# Shaping a minibinder against a DUF4160 protein

Let's begin with a tyrosine. It sits on a loop of our target, a bacterial DUF4160 domain-containing protein, and side chains from several strands of a 70-residue minibinder gather around it.

Here is the target: MPVVLRVAGFKFFFYQADVANEPPHVHVIREGNEAKFWLDPVRVAREGRFRKSDLRGIERIIEDNLEFLLNAWKEEKSKHVNG

And here is the starting binder: MNVDVVYMDDVVAIQVDGLRVAAYGDTLYLYTGDDDRVIAPADVDELLKMSPRELGEFVLRYFRERVLNQ

The predicted pose of the binder on its target:
Amino acid sequence: MPVVLRVAGFKFFFYQADVANEPPHVHVIREGNEAKFWLDPVRVAREGRFRKSDLRGIERIIEDNLEFLLNAWKEEKSKHVNG
Amino acid sequence: MNVDVVYMDDVVAIQVDGLRVAAYGDTLYLYTGDDDRVIAPADVDELLKMSPRELGEFVLRYFRERVLNQ
């Protein structure tokens, strides 16, 4: 799965294995720091080692792109639907 | 073994059966908890030559040796 969004040095992506069985979420990485955010509703699931100011910035980016991220998640999920 | 590899220019993120690892610069990050990690030296050029299957096997072996056998 390629990166779905790049903003301010943050890279937002999905793992394929997560899309089948988990609620909508996105992983975000910058350098060696990785966090996880739920998308419905938007809130942090794992802070990683990001500073709180970075987490607030990440949350704003997610909120500003929420419809796009949710649609991207749904598209990936539809590729893994059984039956 | 389920292996996901995401190539992101200057970072490679790998998930193997729920275990998460990232390579950035000359460092490998093994994510062991919510904000816990173990770091180790990495030869990113060597990792980039590996297939997803080889990366998965590497990650499982490395995680076992560095995290479970400490």

That tyrosine is target Tyr15. The site also includes the target's hydrophobic Phe13 and Ile29, a polar stretch from Glu31 to Glu34, and another from Arg46 to Arg49. Every structure and binding outcome here is a prediction, untested by experiment. Mutations are always in the binder, and we compare each design with the working design, the best so far.

## Around the target's Glu31 and Gly48 loops

We start with p.Tyr24Arg, on the binder's third strand, where the tyrosine rests against target Glu31. Predicted binding is much weaker. No reliable bound arrangement emerges, so we have no contacts to explain why, although a positive charge beside a glutamate looks attractive on paper.

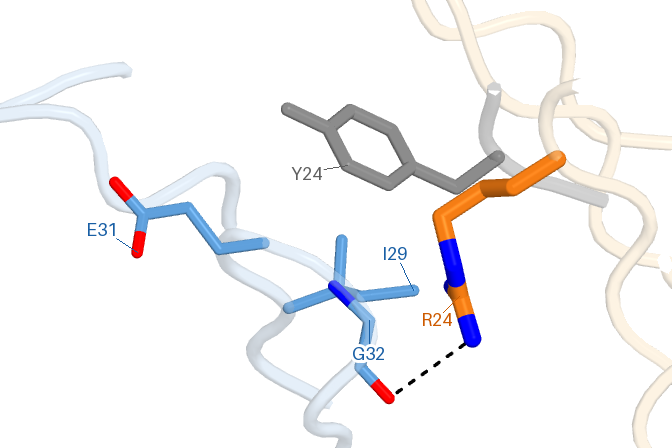
Here is p.Tyr24Arg, with the old side chain gray, the new one orange, and target Ile29, Glu31 and Gly32 blue. Here and below, any dashes link polar atoms that lie close in one sampled model; only those that persist from model to model count as bonds in the text.

With p.Tyr24Asp, the same tyrosine beside target Glu31 becomes a short acid. This is expected to enhance affinity, and it becomes the working design. Asp24 only grazes target Glu31 and Gly32, while binder Tyr31 settles against Gly32 and binder Val11 leaves target Ile29. Charge pairing would favor arginine, so small size may be what counts here.

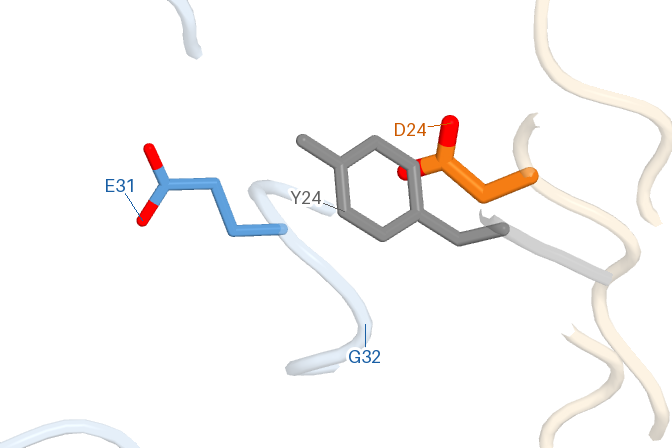
We see p.Tyr24Asp beside target Glu31 and Gly32.

Now take p.Ile14Leu+p.Val21Ala+p.Asp35His. Binder Ile14, on the second strand, brushes target Tyr15; Val21, on the third, has no lasting contact; and the loop residue Asp35 lies against target Gly48, with a backbone hydrogen bond to Arg49. The combination is computed to be favorable, and we carry it forward. Leu14 gains a backbone hydrogen bond to target Tyr15, Ala21 just reaches that tyrosine, and His35 keeps the Arg49 bond. The added bond may outweigh some lost packing, but we cannot credit any one mutation.

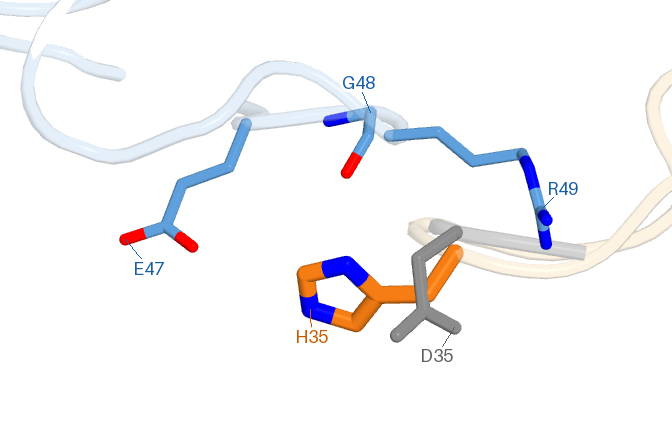
This view shows p.Asp35His with target Glu47, Gly48 and Arg49.

## The patch of target Phe13, Tyr15 and Ile29

In p.Val5Phe+p.Leu14Ile+p.Gln15Val, we replace Val5, which skims target Met1, Leu14, with its backbone bond to target Tyr15, and Gln15, which contacts that tyrosine and hydrogen-bonds to target Asp18. This is expected to hurt badly. The binder's placement becomes uncertain. Valine cannot supply glutamine's hydrogen bond, but that is only one possible cause.

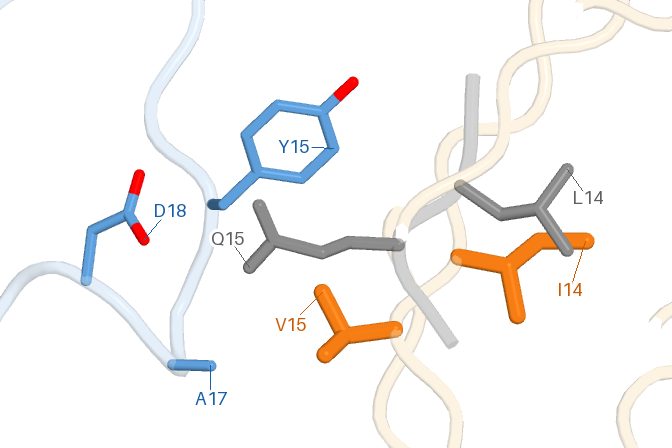
Target Tyr15, Ala17 and Asp18 appear with p.Gln15Val+p.Leu14Ile.

What about p.Ala13Leu? This second-strand alanine sits against target Phe13. The mutation is expected to reduce affinity sharply. Leucine reaches both Phe13 and Ile29 of the target, but binder Met8 loses its hold on Ile29. The larger side chain probably crowds a space that is already filled.

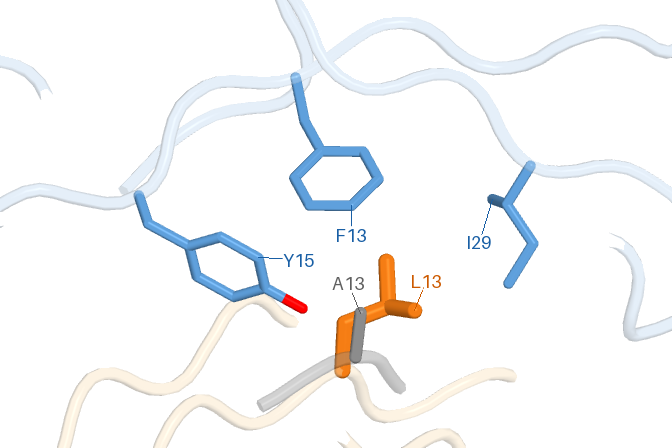
Here p.Ala13Leu is drawn with target Phe13, Tyr15 and Ile29.

## From target Gly32 out to the surrounding loops

Next comes p.Asp4Asn+p.Ala22Leu+p.Arg37Lys. Asp4, on the first strand, contacts target Tyr15 and Gln16 and hydrogen-bonds to the backbone of Gln16 and Ala17. Ala22 grazes target Ile29. Arg37, on the fifth strand, bonds to target Gly32 and Asn33 and lies along Arg49. The design is computed to be strongly unfavorable. Lys37 preserves those contacts and Leu22 adds packing, but Asn4 loses the bonds to the target backbone, and binder Gln15 lets go of target Asp18. Those missing bonds are plausible causes, though the mutations are not separated.

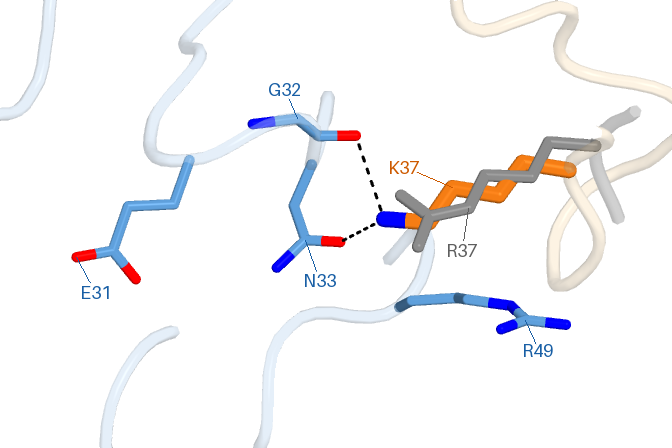
We see p.Arg37Lys with target Glu31, Gly32, Asn33 and Arg49.

On the fourth strand, p.Tyr31Gln replaces a tyrosine that hydrogen-bonds to the backbone of target Gly32 and leans on Glu34. Predicted binding is far weaker. Gln31 finds no stable partner, and binder Leu14, Arg20 and Asp34 lose their bonds to target Tyr15, Glu34 and Gly48, respectively. The tyrosine seems to position much of the interface.

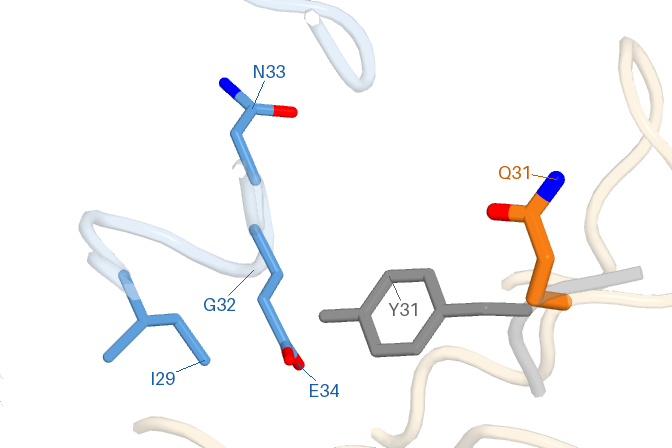
Target Ile29, Gly32, Asn33 and Glu34 are shown around p.Tyr31Gln.

We move to the binder's loops with p.Asp9Pro+p.Asp34Asn+p.His35Met. Asp9 forms a salt bridge with target Arg6, Asp34 contacts target Arg46 and pairs backbones with Gly48, and His35 has its backbone bond to target Arg49. Together these mutations are expected to hurt considerably. Pro9 touches Arg6 without a salt bridge, and Asn34 and Met35 disengage. Binder Asp24 gains bonds to the backbone of target Glu31 and Gly32, which apparently do not compensate.

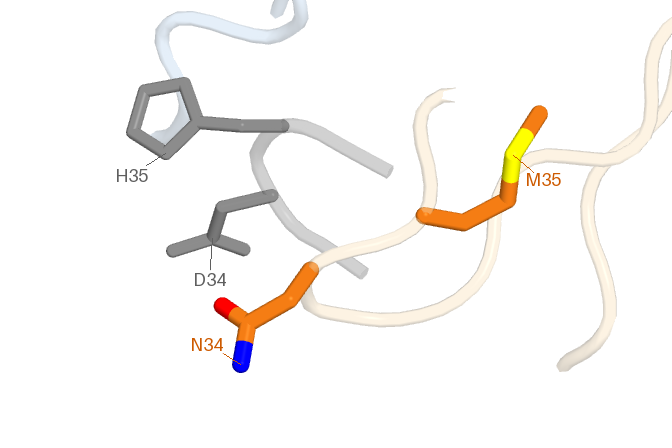
Here is p.His35Met+p.Asp34Asn, with the old binder overlaid on the new pose and no target residue near enough to draw.

## The neighborhood of target Tyr15 and Asp18

Consider p.Val6Trp+p.Ala13Phe+p.His35Asn. Val6 nestles against target Phe13 and Tyr15, Ala13 also meets Phe13, and His35 bonds to target Arg49. The result is computed to be highly unfavorable, and the complex cannot be modelled with confidence. Overcrowding near Phe13 would fit what we saw with leucine at binder position 13, but that remains an inference.

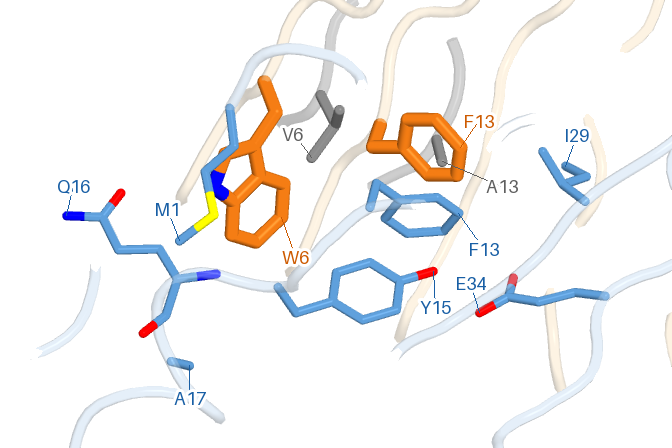
This view shows p.Val6Trp+p.Ala13Phe among target residues including Phe13, Tyr15 and Ile29.

With p.Gln15Ala, we change only the second-strand glutamine that touches target Tyr15 and bonds to Asp18. Predicted binding is weaker. Alanine still meets the tyrosine but cannot make the hydrogen bond, which likely explains the cost.

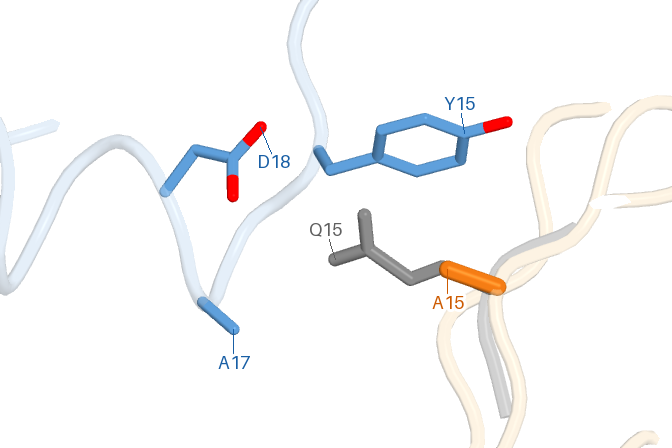
We see p.Gln15Ala beside target Tyr15, Ala17 and Asp18.

In p.Gln15Tyr, that same partner of target Tyr15 and Asp18 becomes aromatic. Predicted binding is about unchanged, and we keep glutamine. The new ring contacts target Tyr15 and Ala17 without bonding to Asp18. Perhaps extra packing makes up the difference, provided the side chain still has a polar tip.

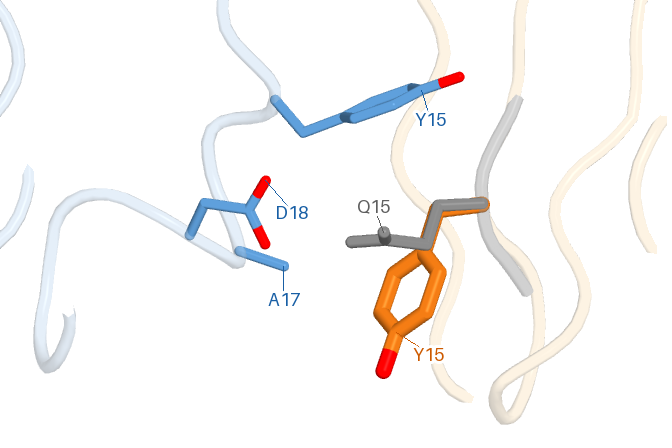
Target Tyr15, Ala17 and Asp18 accompany p.Gln15Tyr.

Now p.Leu14Ile+p.Gln15Glu+p.Tyr31Phe changes residues that hydrogen-bond to target Tyr15, Asp18 and Gly32, respectively. It is expected to reduce affinity greatly. Each of those bonds disappears: Ile14 only brushes Tyr15, Glu15 brings a negative charge near Asp18, and Phe31, lacking the hydroxyl, keeps just its contact with target Glu34. We cannot divide up the blame, but notice that similar shapes need not preserve the chemistry.

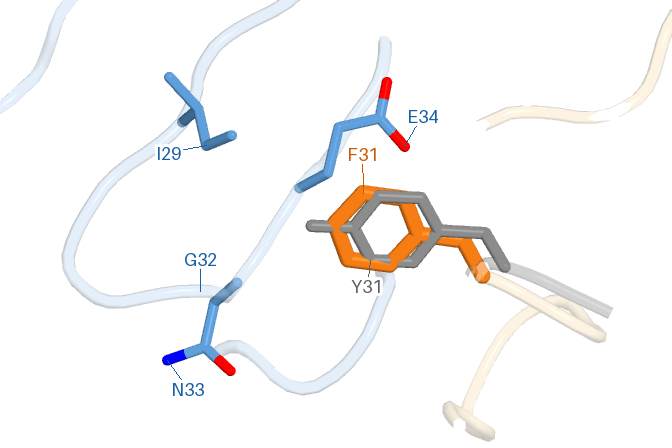
Here p.Tyr31Phe appears with target Ile29, Gly32, Asn33 and Glu34.

## The binder's helix and the strands facing the target

On the binder's second helix, p.Tyr62Ala replaces a tyrosine with no persistent target contact. This is expected to help, and it joins the working design. Alanine makes no lasting contact either, so contacts at this position do not explain the gain. An indirect effect on the binder's shape is possible.

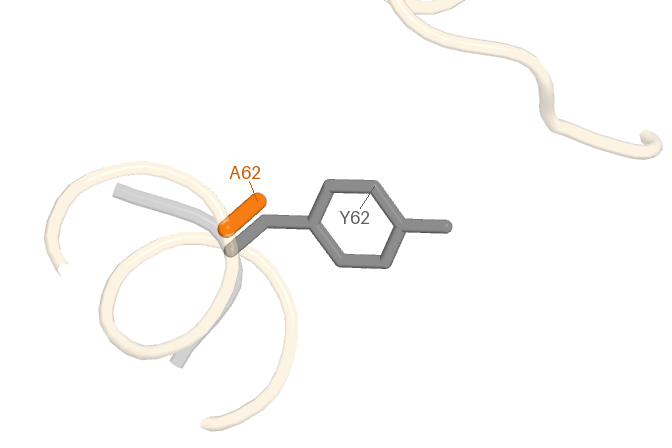
This is p.Tyr62Ala, with no target residue close enough to show.

Then we have p.Asp4Glu+p.Asp24Tyr+p.Arg37Tyr. Asp4 bonds to the backbone of target Gln16 and Ala17, Asp24 skims target Glu31 and Gly32, and Arg37 bonds to target Gly32 and Asn33. Predicted binding comes out much weaker. Glu4 keeps the aspartate's contacts and Tyr24 returns to target Glu31, but Tyr37 loses the arginine's hydrogen bonds. Binder His35 also loses its bonds to target Arg49 and Glu47, the latter now present in the working design. Suspicion falls on positions 24 and 37, without isolating either.

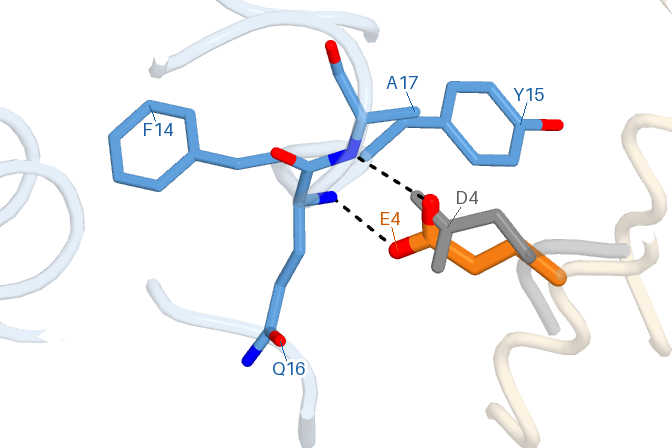
We see p.Asp4Glu with target Phe14, Tyr15, Gln16 and Ala17.

Back on the second strand, p.Leu14Lys replaces the leucine whose backbone bonds to target Tyr15. This is computed to be very unfavorable, and no dependable binding geometry results. Lysine has the same backbone atoms, so the leucine side chain may matter for holding the strand in place.

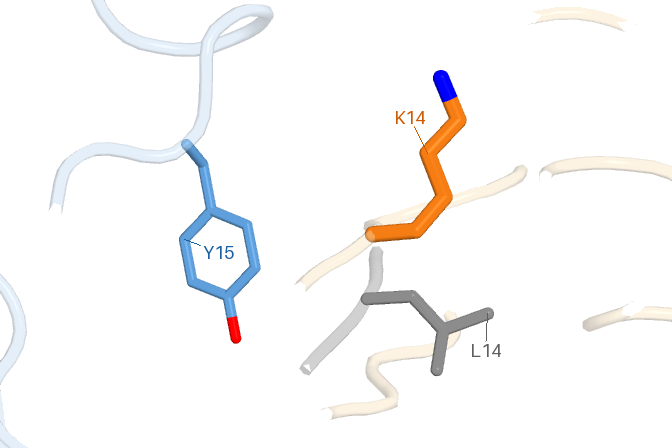
Target Tyr15 is drawn beside p.Leu14Lys.

One residue along, p.Gln15Phe again replaces the glutamine that contacts target Tyr15 and Asp18. It is expected to hurt a great deal. Like tyrosine at this position, phenylalanine meets target Tyr15 and Ala17, but here binder Leu14 also loses its backbone bond. A bulky ring with no polar tip may sit poorly near Asp18 and shift the strand, though the working design has also changed since we tried tyrosine.

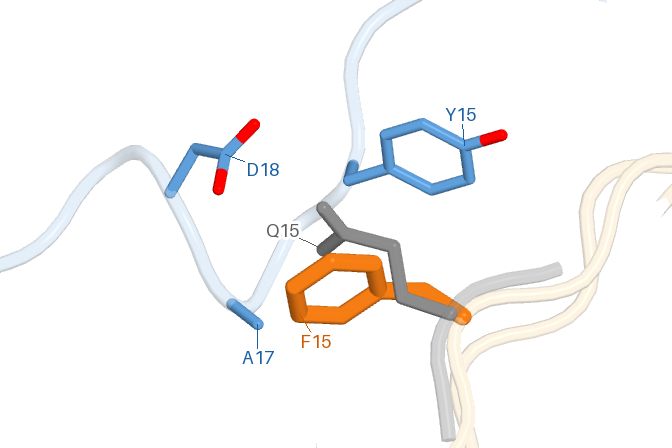
This view places p.Gln15Phe with target Tyr15, Ala17 and Asp18.

## The polar contacts at target Gln16 and Glu34

Take p.Asp4His+p.Arg20Gln+p.Tyr31Arg. Asp4 holds the backbone of target Gln16 and Ala17, Arg20 forms a salt bridge with target Glu34, and Tyr31 engages target Gly32 and Glu34. The combination is expected to reduce affinity severely. We get no trustworthy complex, possibly because several polar anchors change at once.

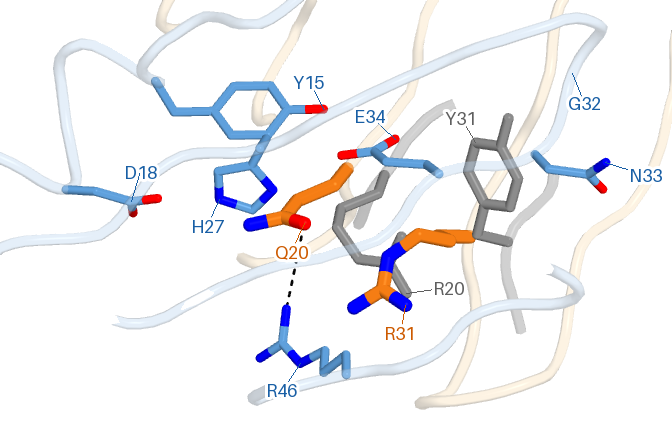
Here is p.Tyr31Arg+p.Arg20Gln among target residues including Tyr15, Gly32, Glu34 and Arg46.

With p.Asp4Ile+p.Asp9Ile+p.Ala22Met, we alter the aspartate bonded to target Gln16 and Ala17, the aspartate paired with target Arg6, and the alanine near target Ile29. Predicted binding is far weaker, and where the binder sits is unclear. Isoleucine cannot reproduce either aspartate's polar interactions, and methionine may add crowding, but we cannot tell which matters.

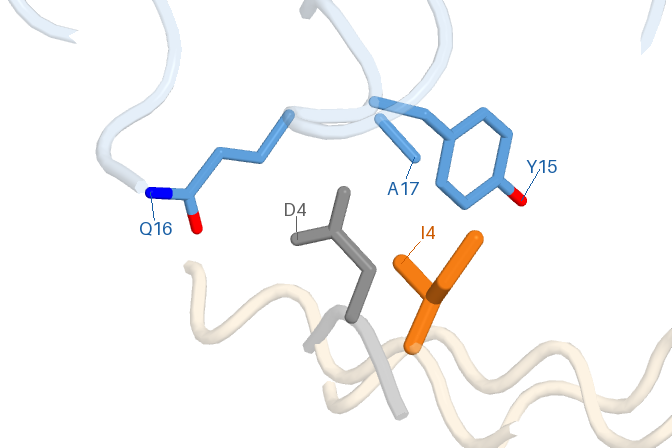
Target Tyr15, Gln16 and Ala17 appear around p.Asp4Ile.

On the third strand, p.Arg20Phe replaces the arginine that pairs with target Glu34 while lying against the similarly charged Arg46. The mutation is computed to be markedly unfavorable. Phenylalanine contacts target Tyr15 and His27 instead. The salt bridge appears to be worth more than this packing and any relief from repulsion.

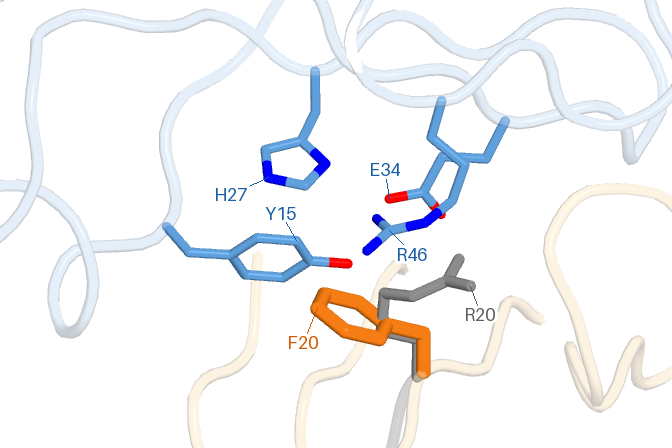
We see p.Arg20Phe with target Tyr15, His27, Glu34 and Arg46.

## The whole interface

The best design overall carries p.Ile14Leu+p.Val21Ala+p.Tyr24Asp+p.Asp35His+p.Tyr62Ala. Its predicted binding is far stronger than the starting binder's, and its interface is modelled with confidence.

Here is its sequence: MNVDVVYMDDVVALQVDGLRAAADGDTLYLYTGDHDRVIAPADVDELLKMSPRELGEFVLRAFRERVLNQ

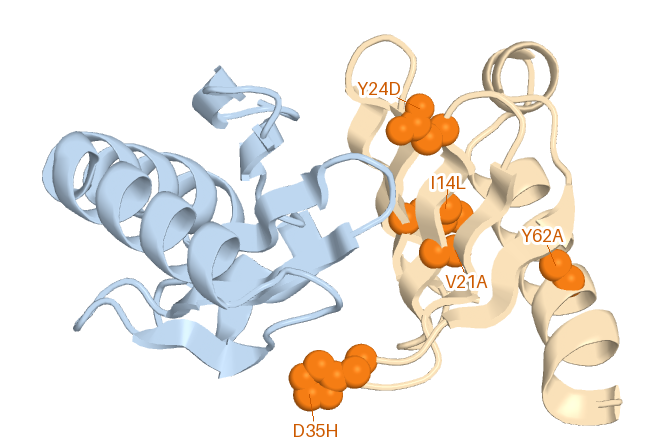
The whole complex shows the target in pale blue, the binder in pale orange, and side chains that differ from the start as orange spheres.

So what does this target want? Over its hydrophobic patch around Phe13, the predictions favor the binder's nonpolar Val6, Met8 and Ala13, with position 13 kept small. Beside target Tyr15, they favor leucine at binder position 14 and a neutral side chain with a polar tip at 15: glutamine reaches target Asp18, and tyrosine fares about as well.

Around that center, they favor well-placed polar groups. Single mutations support binder Tyr31, against target Gly32 and Glu34, and binder Arg20, paired with Glu34. Combined mutations suggest, less firmly, keeping an acid at binder position 4 for the backbone of target Gln16 and Ala17, Asp9 for target Arg6, Arg37 for target Gly32 and Asn33, and the Asp34 and His35 loop along target Arg46 to Arg49. The predictions also prefer short aspartate at binder position 24 and, for unexplained reasons, alanine at 62.

They disfavor bulk at binder positions 13 and 24, lysine at 14, phenylalanine at 15 or 20, and, in most cases, giving up a hydrogen bond or salt bridge for more hydrophobic contact.